The target is a DUF86 domain-containing protein from Verrucomicrobiaceae, and the binder is an 83-residue helical minibinder.

Target sequence: MKPARGDSSRLQDILEAIEAIERHPVKDRPAFDSDELLRFFVLKHIEILGEAIFKLSTELKDRHPQVPWNKVEKTRHILVHDYFDVNWDIVWRIMEQHLPSLKHEVQKVMKFEGFKSA

Starting binder: SVEREDLERLIELLQSENPRNLRSSINFALSYLEFTGRISPKFRGDLKGLDSMSPEELEEAFDEIIEEVERIVEEAEEEEEEE

Here is the predicted structure of the unmutated complex.
């Protein structure tokens, strides 16, 4: 048994990244488009949470197939390319449409697995 | 000014981030600074070489970025207080 970064720590990283984005709410798409600092901040945290999903064990993901692990994980590749050529439509859709349900599902996974949320 | 306020927000965001996310925090700061035309030439190499930096190099780069942005903010504050 290793005290290293396992699935529990990766799930916490996902929640922390989503919560960081939530602390800076955006009213609508025009507000998002006009706040360059915030949208780069959102991009950063989507990259962080996508990396954490990528590093989760296959075993954990297989136990919770209802979570759309692949949907957010695959967008990580889009966000690793040139920052001058970021597709902000994709970033906005992830933030608006996917993160709230992902947060809820990850919280349920942590409870099912007996991991501390904090 | 709007520019000073945004740089103050940048400092606040960077100082509130989890230290284990240092590489991502540096990438965020430098990408934003380059996109807005505020990146100092000495940091352009850091942005391109970020993935190959050691933990010690990342800590030094982060500290230098904070210090540089703080200098810019202080200079902007002094100009605004003159009138």
């Amino acid at each position: 048994m290793k005290p290293a970064r396992g699935d529990s720590s990766r799930l916490q990283d996902i929640l922390e990244a989503i919560e960081a984005i939530e602390r800076h709410p955006v009213k609508d798409r025009p507000a998002f488009d006009s706040d360059e600092l915030l949208r780069f901040f959102v991009l950063k945290h989507i990259e962080i949470l996508g990396e954490a999903i990528f590093k989760l064990s296959t075993e954990l993901k297989d136990r919770h197939p209802q979570v759309p692990w692949n949907k957010v994980e695959k967008t990580r590749h889009i966000l690793v390319h040139d920052y001058f050529d970021v597709n902000w439509d994709i970033v906005w859709r992830i933030m608006e449409q996917h993160l709230p349900s992902l947060k809820h599902e990850v919280q349920k996974v942590m409870k099912f697995e007996g991991f501390k949320s904090a | 000014s709007v520019e000073r306020e945004d740089l103050e927000r940048l400092i606040e965001l960077l100082q509130s981030e989890n230290p284990r996310n240092l590489r991502s925090s540096i990438n965020f700061a430098l990408s934003y600074l380059e996109f807005t035309g505020r990146i100092s030439p000495k940091f352009r190499g850091d942005l391109k070489g970020l993935d190959s930096m050691s933990p010690e190099e990342l800590e030094e780069a982060f500290d230098e970025i904070i210090e540089e942005v703080e200098r810019i903010v202080e200079e902007a504050e002094e100009e605004e207080e003159e009138e």

The starting design lies mainly against a target helix carrying Leu37, Phe40, Phe41, Lys44 and Ile48. The binder's helix 2 supplies most of the contact: Phe28 sits among Leu37, Phe40, Phe41 and Lys44, while Tyr32 and Phe35 extend the greasy surface. On helix 1, Leu13 touches His24, Leu37 and Phe41, and Arg9 forms a salt bridge with Asp35. In the loop between these helices, Glu17 pairs with Lys44, and Arg20 with Asp13 and Glu16.

All structures and outcomes here are computed, not measured: each verdict on binding reflects how a structure prediction model scores the interface. Whether any of these designs really binds is unknown.

### Mutant 1: R20Q + S31L

Arg20, in the binder's loop, forms salt bridges with target Asp13 and Glu16, though it also sits near the like-charged Arg5. Ser31, on helix 2, rests against Phe40 and Tyr83.

This mutant ranks lower than the starting design, which stays the best design so far. Gln20 keeps only a hydrogen bond to Asp13, and Leu31 touches the same two residues as the serine. Losing a positive charge beside two acids probably hurts, but the edits came together, so leucine may share the blame.

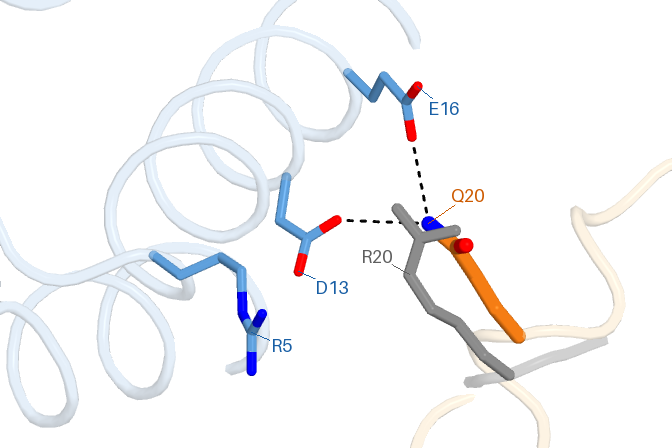
Close-up of R20Q, with the old side chain gray, the new one orange and target residues Arg5, Asp13 and Glu16 blue. Each close-up shows one of several predicted models, with close polar atoms joined by dashes; the discussion ignores those that don't recur across predictions.

### Mutant 2: R9L + N18Q + S25K + F35T

Arg9 pairs with target Asp35 and lies on Leu37. Phe35 touches Glu36, Phe40 and Phe84. Asn18 and Ser25 have only slight contact, with Glu16 and Lys44 respectively.

By the score, this one is far inferior, and the best design so far is unchanged. The model finds no pose it trusts, so there are no new contacts to read. R9L removes the charge facing Asp35 and F35T removes an aromatic ring; either could plausibly matter, but four edits at once can't be separated.

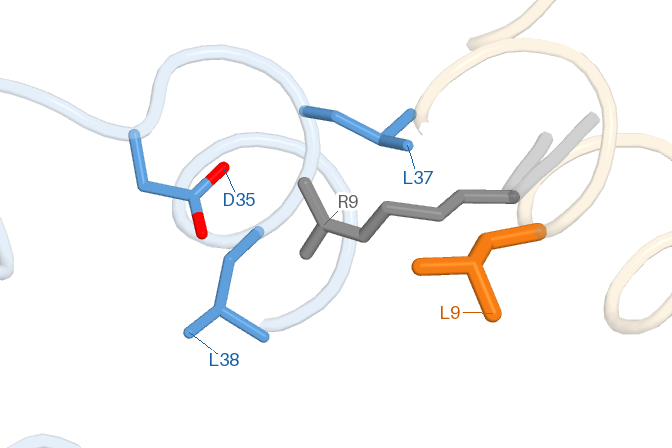
Close-up of R9L, the variant laid onto the earlier design's pose, with target residues Asp35, Leu37 and Leu38.

### Mutant 3: R9K + F28L

Arg9 appears again, this time with its positive charge kept. Phe28, in the middle of helix 2, touches target Leu37, Phe40, Phe41 and Lys44.

The mutant ranks far lower and is dropped. Again the predicted pose is too uncertain to give contacts. Since lysine keeps the charge, the smaller, non-aromatic leucine at 28 is a reasonable suspect, though not an isolated one.

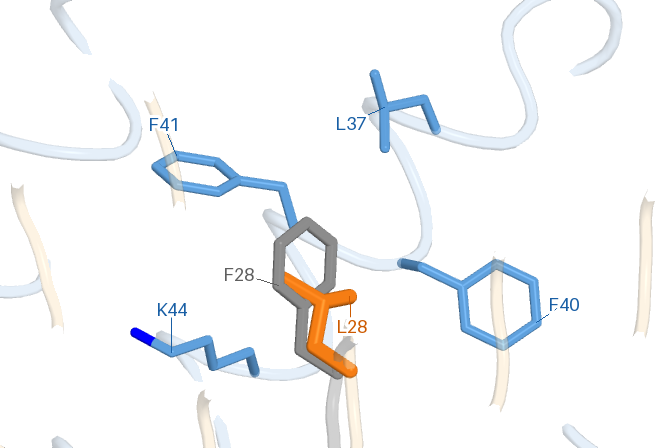
Close-up of F28L, the variant laid onto the earlier design's pose, with target residues Leu37, Phe40, Phe41 and Lys44.

### Mutant 4: D6N

Asp6 sits on helix 1, at the edge of the interface, just grazing target Leu37. The edit removes its negative charge and keeps its size.

D6N ranks lower, so the starting design still leads. Asn6 grazes Leu37 just as the aspartate did, and the contacts don't explain the drop.

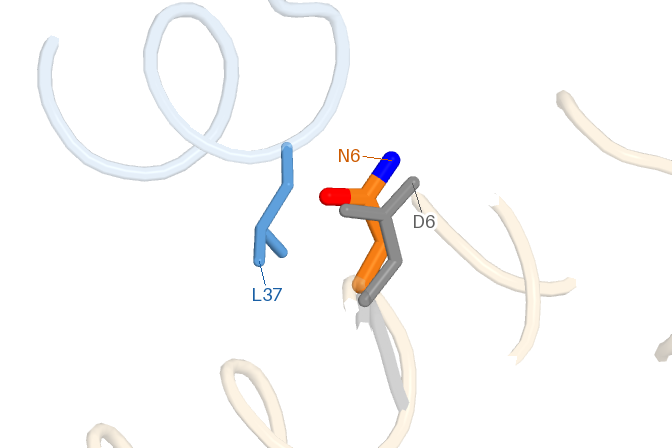
Close-up of D6N, with target residue Leu37.

### Mutant 5: Y32P

Tyr32, on helix 2, lies against target Glu36, Leu37 and Phe40. Here it becomes proline, with nothing else changed.

The result is far inferior by the score, and the edit isn't kept. No dependable pose comes back. Proline removes the aromatic ring and also fits poorly inside a helix, so the likely damage is both to the contact and to the helix that carries it.

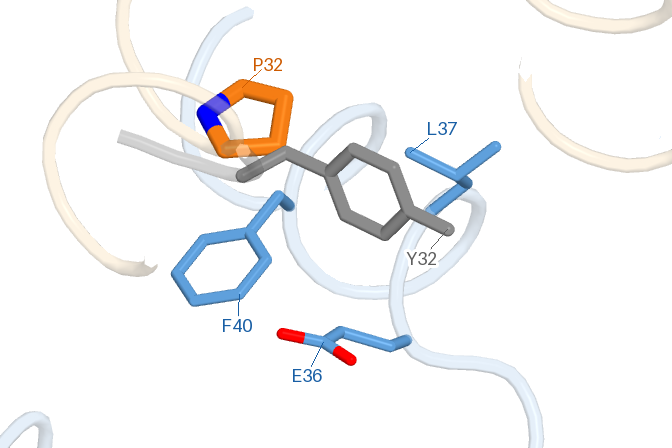
Close-up of Y32P, with target residues Glu36, Leu37 and Phe40.

### Mutant 6: N21G

Asn21 is in the loop leading into helix 2, where it touches target Ile48. Glycine removes the whole side chain.

N21G ranks higher and becomes the best design so far. Gly21 has no lasting contact of its own, but the binder shifts. Its Glu17 now forms a salt bridge with target Arg23 and a hydrogen bond to His24, giving up His45, while its Arg20 leaves Arg5 and Asp13. The smaller residue may simply give the loop room to settle differently.

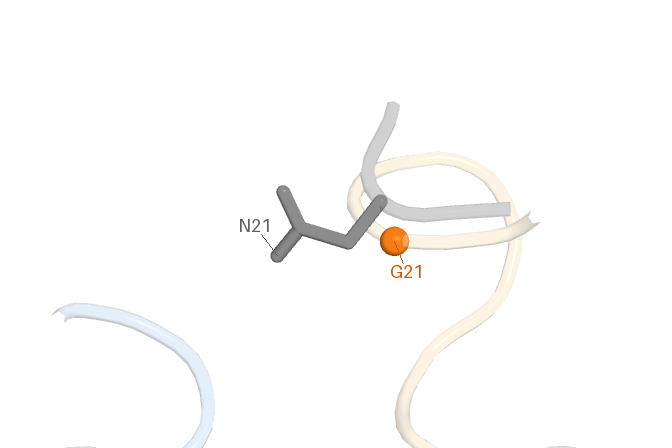
Close-up of N21G, the old binder laid onto the new pose, with no target residue near enough to be drawn.

### Mutant 7: L13W

Leu13, on helix 1, touches target His24, Leu37 and Phe41. Tryptophan is also hydrophobic, but much larger.

This mutant ranks lower, and N21G remains the best design so far. Trp13 keeps all three contacts and adds Leu38, so more contact doesn't bring a better score here. Its bulk may be awkward to fit in this spot.

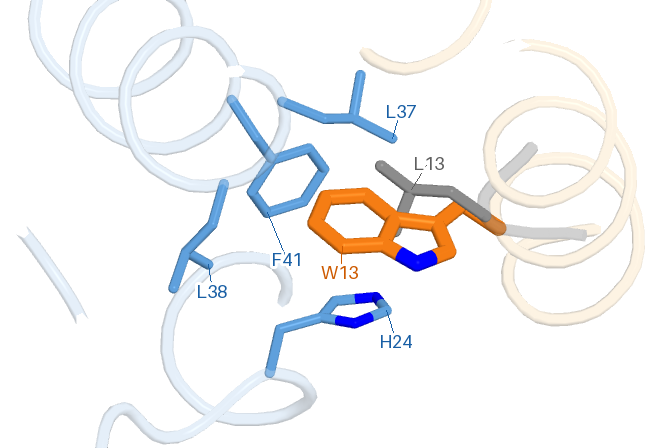
Close-up of L13W, with target residues His24, Leu37, Leu38 and Phe41.

### Mutant 8: E17D + F28L

In the current pose, Glu17 pairs with target Arg23, bonds to His24 and touches Ala20. Phe28 now contacts Phe40, Phe41, Lys44 and His45.

The pair is far inferior by the score and goes no further. No reliable pose emerges. Aspartate keeps the charge on a shorter side chain, and leucine loses the ring; both are plausible causes, and this mutant can't rank them.

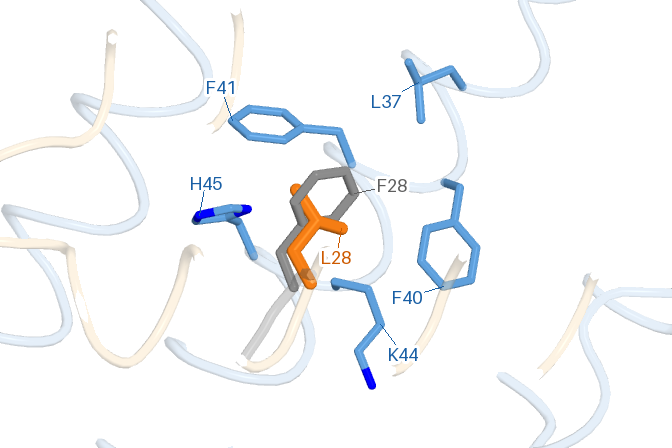
Close-up of F28L, with target residues Leu37, Phe40, Phe41, Lys44 and His45.

### Mutant 9: F28V + S31E

Phe28 has the four contacts just described. Ser31, one turn along helix 2, touches Phe40 and Lys44 and hydrogen-bonds to Lys44.

It ranks far lower, so the best design so far stands. Val28 still reaches the same four residues, and Glu31 gains a salt bridge with Lys44 but loses Phe40. The pose shifts as well, costing Leu13 its contact with Leu37. Valine is smaller than phenylalanine and not aromatic, so it probably fills the site less well, though S31E may contribute.

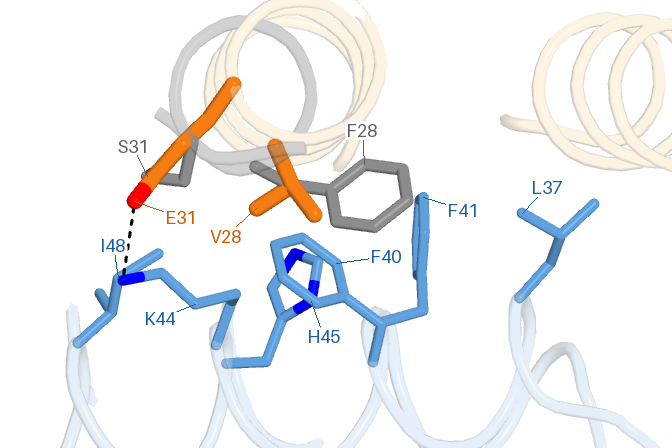
Close-up of F28V + S31E, with target residues Leu37, Phe40, Phe41, Lys44, His45 and Ile48.

### Mutant 10: R9L + E17P + F28L + Y32F

All four positions touch the target: Arg9 at Asp35 and Leu37, Glu17 at Ala20, Arg23 and His24, Phe28 at its four residues, and Tyr32 at Leu37 and Phe40.

The score puts this mutant far below the best design so far, which is kept. The pose can't be trusted. Two charged side chains and one aromatic ring disappear together, which likely weakens the predicted interface, but no single edit can be blamed.

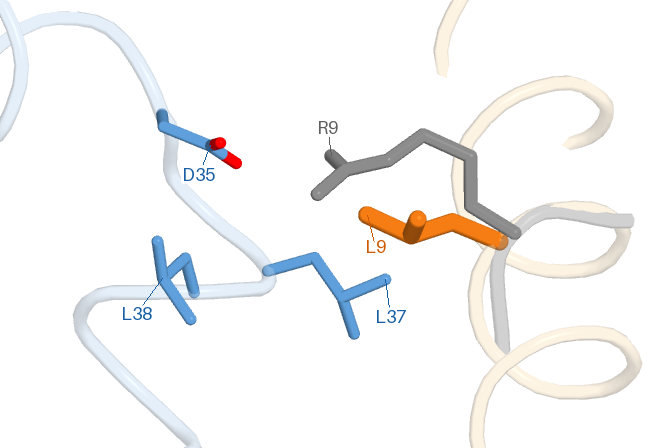
Close-up of R9L, the variant laid onto the earlier design's pose, with target residues Asp35, Leu37 and Leu38.

### Mutant 11: F35Y

Phe35, near the end of helix 2, touches target Phe40, Tyr83 and Phe84. Tyrosine keeps the ring and adds a hydroxyl.

F35Y ranks about level, and the best design so far isn't replaced. Tyr35 holds on to Phe40 and Tyr83 but lets go of Phe84, which suggests the Phe84 contact counts for little.

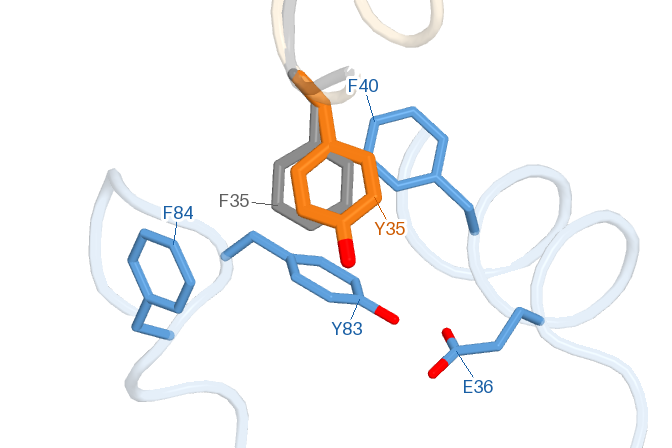
Close-up of F35Y, with target residues Glu36, Phe40, Tyr83 and Phe84.

### Mutant 12: S31D

Ser31 touches Phe40 and Lys44, with a hydrogen bond to Lys44. On its own this time, it becomes a negatively charged aspartate.

The edit is far inferior by the score and is discarded. Asp31 does form a salt bridge with Lys44, but binder Asn27 loses its hydrogen bond to that lysine, and binder Arg23 moves off target Arg5. These small shifts don't fully explain so large a drop.

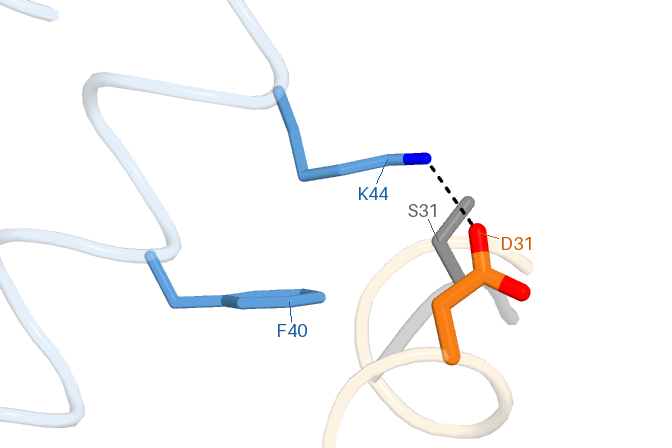
Close-up of S31D, with target residues Phe40 and Lys44.

### Mutant 13: N18P + F35L

Asn18, in the loop, has no lasting contact with the target. Phe35 touches Phe40, Tyr83 and Phe84.

Together these edits rank higher, and both join N21G in the best design so far. Pro18 now rests on target Arg23, Leu35 keeps Phe40 and Tyr83, and binder Arg20 gains a salt bridge with Glu19. Leucine is still hydrophobic, which probably suffices at 35; how the gain divides between the edits is unknown.

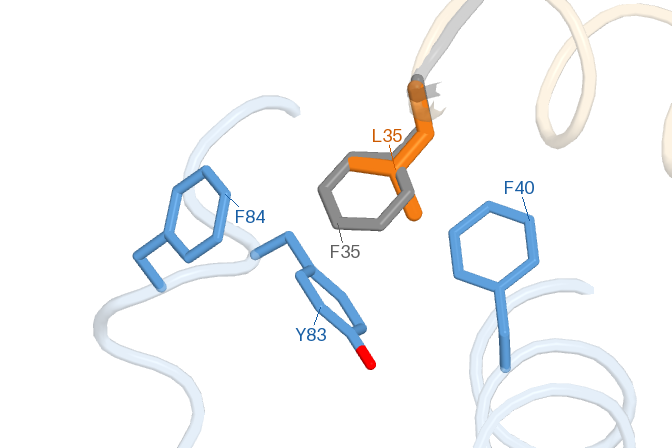
Close-up of F35L, with target residues Phe40, Tyr83 and Phe84.

### Mutant 14: L13M + E57D

Leu13 touches His24, Leu37 and Phe41. Glu57, on helix 4, forms a salt bridge with target Lys2.

The score hardly moves, and the best design so far stays put. Met13 keeps all three contacts, as expected from a hydrophobic residue of similar size. Asp57, being shorter, only grazes Lys2, so that salt bridge may matter little.

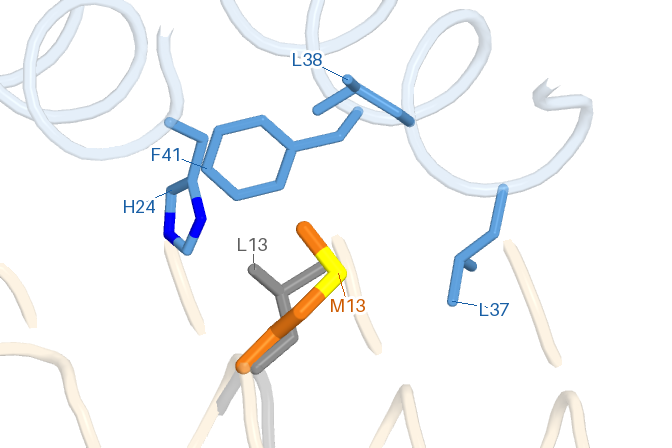
Close-up of L13M, with target residues His24, Leu37, Leu38 and Phe41.

### Mutant 15: E17D + N27K

Glu17 pairs with target Arg23 and bonds to His24, despite lying near the like-charged Glu16. Asn27, on helix 2, hydrogen-bonds to Lys44 and touches Ile48.

The mutant ranks far lower and isn't carried forward. Asp17 merely grazes Arg23, and Lys27 keeps only Ile48. A shorter acid at 17 and a positive charge brought near Lys44 both look unfavorable, and the two can't be told apart.

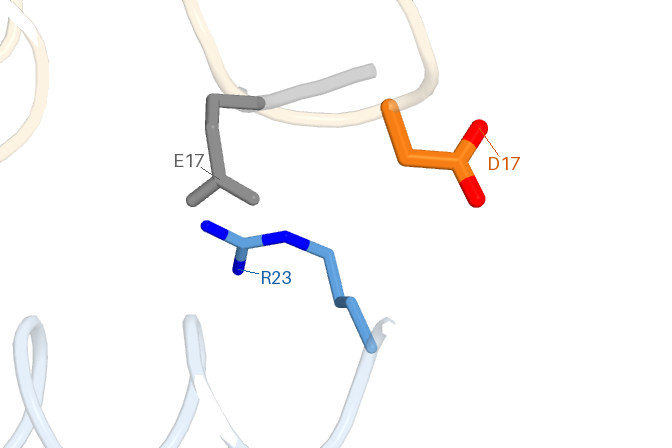
Close-up of E17D, the old binder laid onto the new pose, with target residue Arg23.

### Mutant 16: S16N + P18V

Ser16, at the end of helix 1, makes slight contact with His24. Pro18 rests on target Arg23.

By the score it is far inferior, so Pro18 stays. Neither new residue holds a contact, and Glu57 loses its salt bridge with Lys2. Valine is hydrophobic too, so losing proline's rigidity in the loop may matter, but S16N clouds the reading.

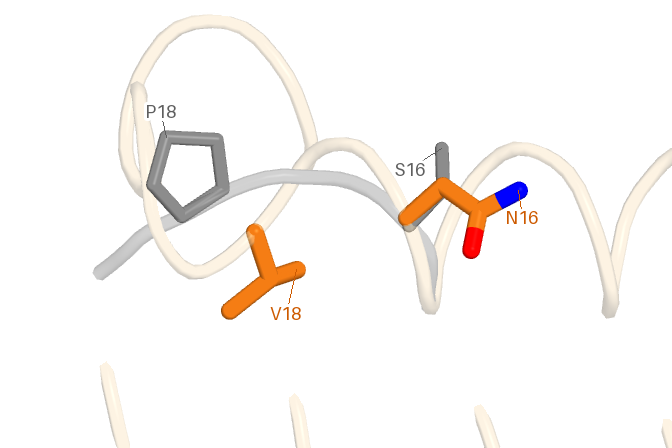
Close-up of S16N + P18V, the old binder laid onto the new pose, with no target residue near enough to be drawn.

### Mutant 17: L10F + L13V + S31G + D51S

Leu10 grazes Leu37, and Leu13 and Ser31 have their usual contacts. Asp51, on helix 3, forms salt bridges with target Arg5, Arg10 and Lys55, though Asp13 is close by.

This one ranks far lower and is set aside. There is no believable pose to inspect. Losing the negative charge that faces three basic residues is a likely cost, mixed here with three other edits.

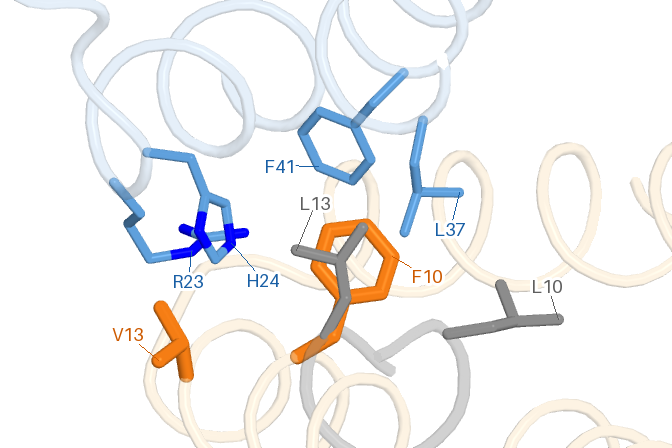
Close-up of L10F + L13V, the variant laid onto the earlier design's pose, with target residues Arg23, His24, Leu37 and Phe41.

### Mutant 18: D6N + G45E + E60R + A76L

Asp6 grazes Leu37. Gly45 on helix 3, and Glu60 and Ala76 on helix 4, have no lasting contact with the target.

The set ranks higher, and all four edits enter the best design so far. Asn6 grazes Glu36 as well as Leu37, Phe28 regains Leu37, and the other three new residues still stay clear of the target. The contacts don't explain the gain or show which edit brings it.

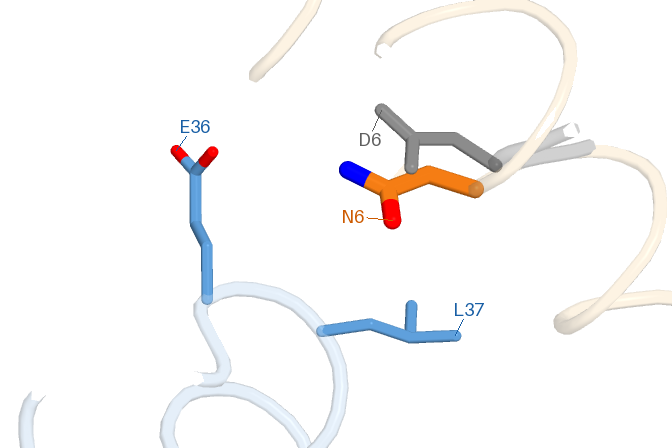
Close-up of D6N, with target residues Glu36 and Leu37.

### The best design overall

Mutant 18 finishes as the overall best and ranks far higher than the starting design. It carries N21G, N18P, F35L, D6N, G45E, E60R and A76L.

Final binder: SVERENLERLIELLQSEPPRGLRSSINFALSYLELTGRISPKFREDLKGLDSMSPEELERAFDEIIEEVERIVEELEEEEEEE

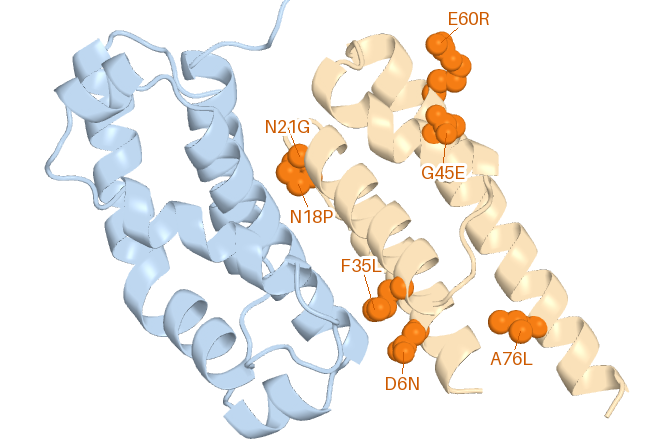
The whole final complex, target pale blue and binder pale orange, with the side chains that differ from the start as orange spheres.

### What this target wants from a binder

The predictions favor a hydrophobic helix laid along target Leu37, Phe40 and Phe41. At its center they favor phenylalanine at 28: every mutant with leucine or valine there ranks far lower, though always alongside other edits. Tyr32 should stay, since proline fails alone; phenylalanine there is tested only in a crowded mutant. Position 35 is more tolerant, accepting tyrosine at no cost and leucine within a winning pair. At 13, a mid-sized hydrophobic residue suits best: methionine holds level in a pair, while tryptophan ranks lower.

Around that strip, charge matching seems to matter. The models pair Arg9 with Asp35, Glu17 with target Arg23, Arg20 with Glu16 and Glu19, and Asp51 with Arg5, Arg10 and Lys55. Replacements at these positions all rank lower, but never in isolation. Ser31 is best left small and polar: aspartate fails alone despite its new salt bridge with Lys44, and glutamate, leucine and glycine all sit in losing mutants.

In the loop, glycine at 21 is favored on its own evidence, and proline at 18 as part of a pair. What to avoid is a shrunken residue at 28, a proline inside helix 2, an acid at 31, and the assumption that an extra contact or salt bridge always improves the predicted interface.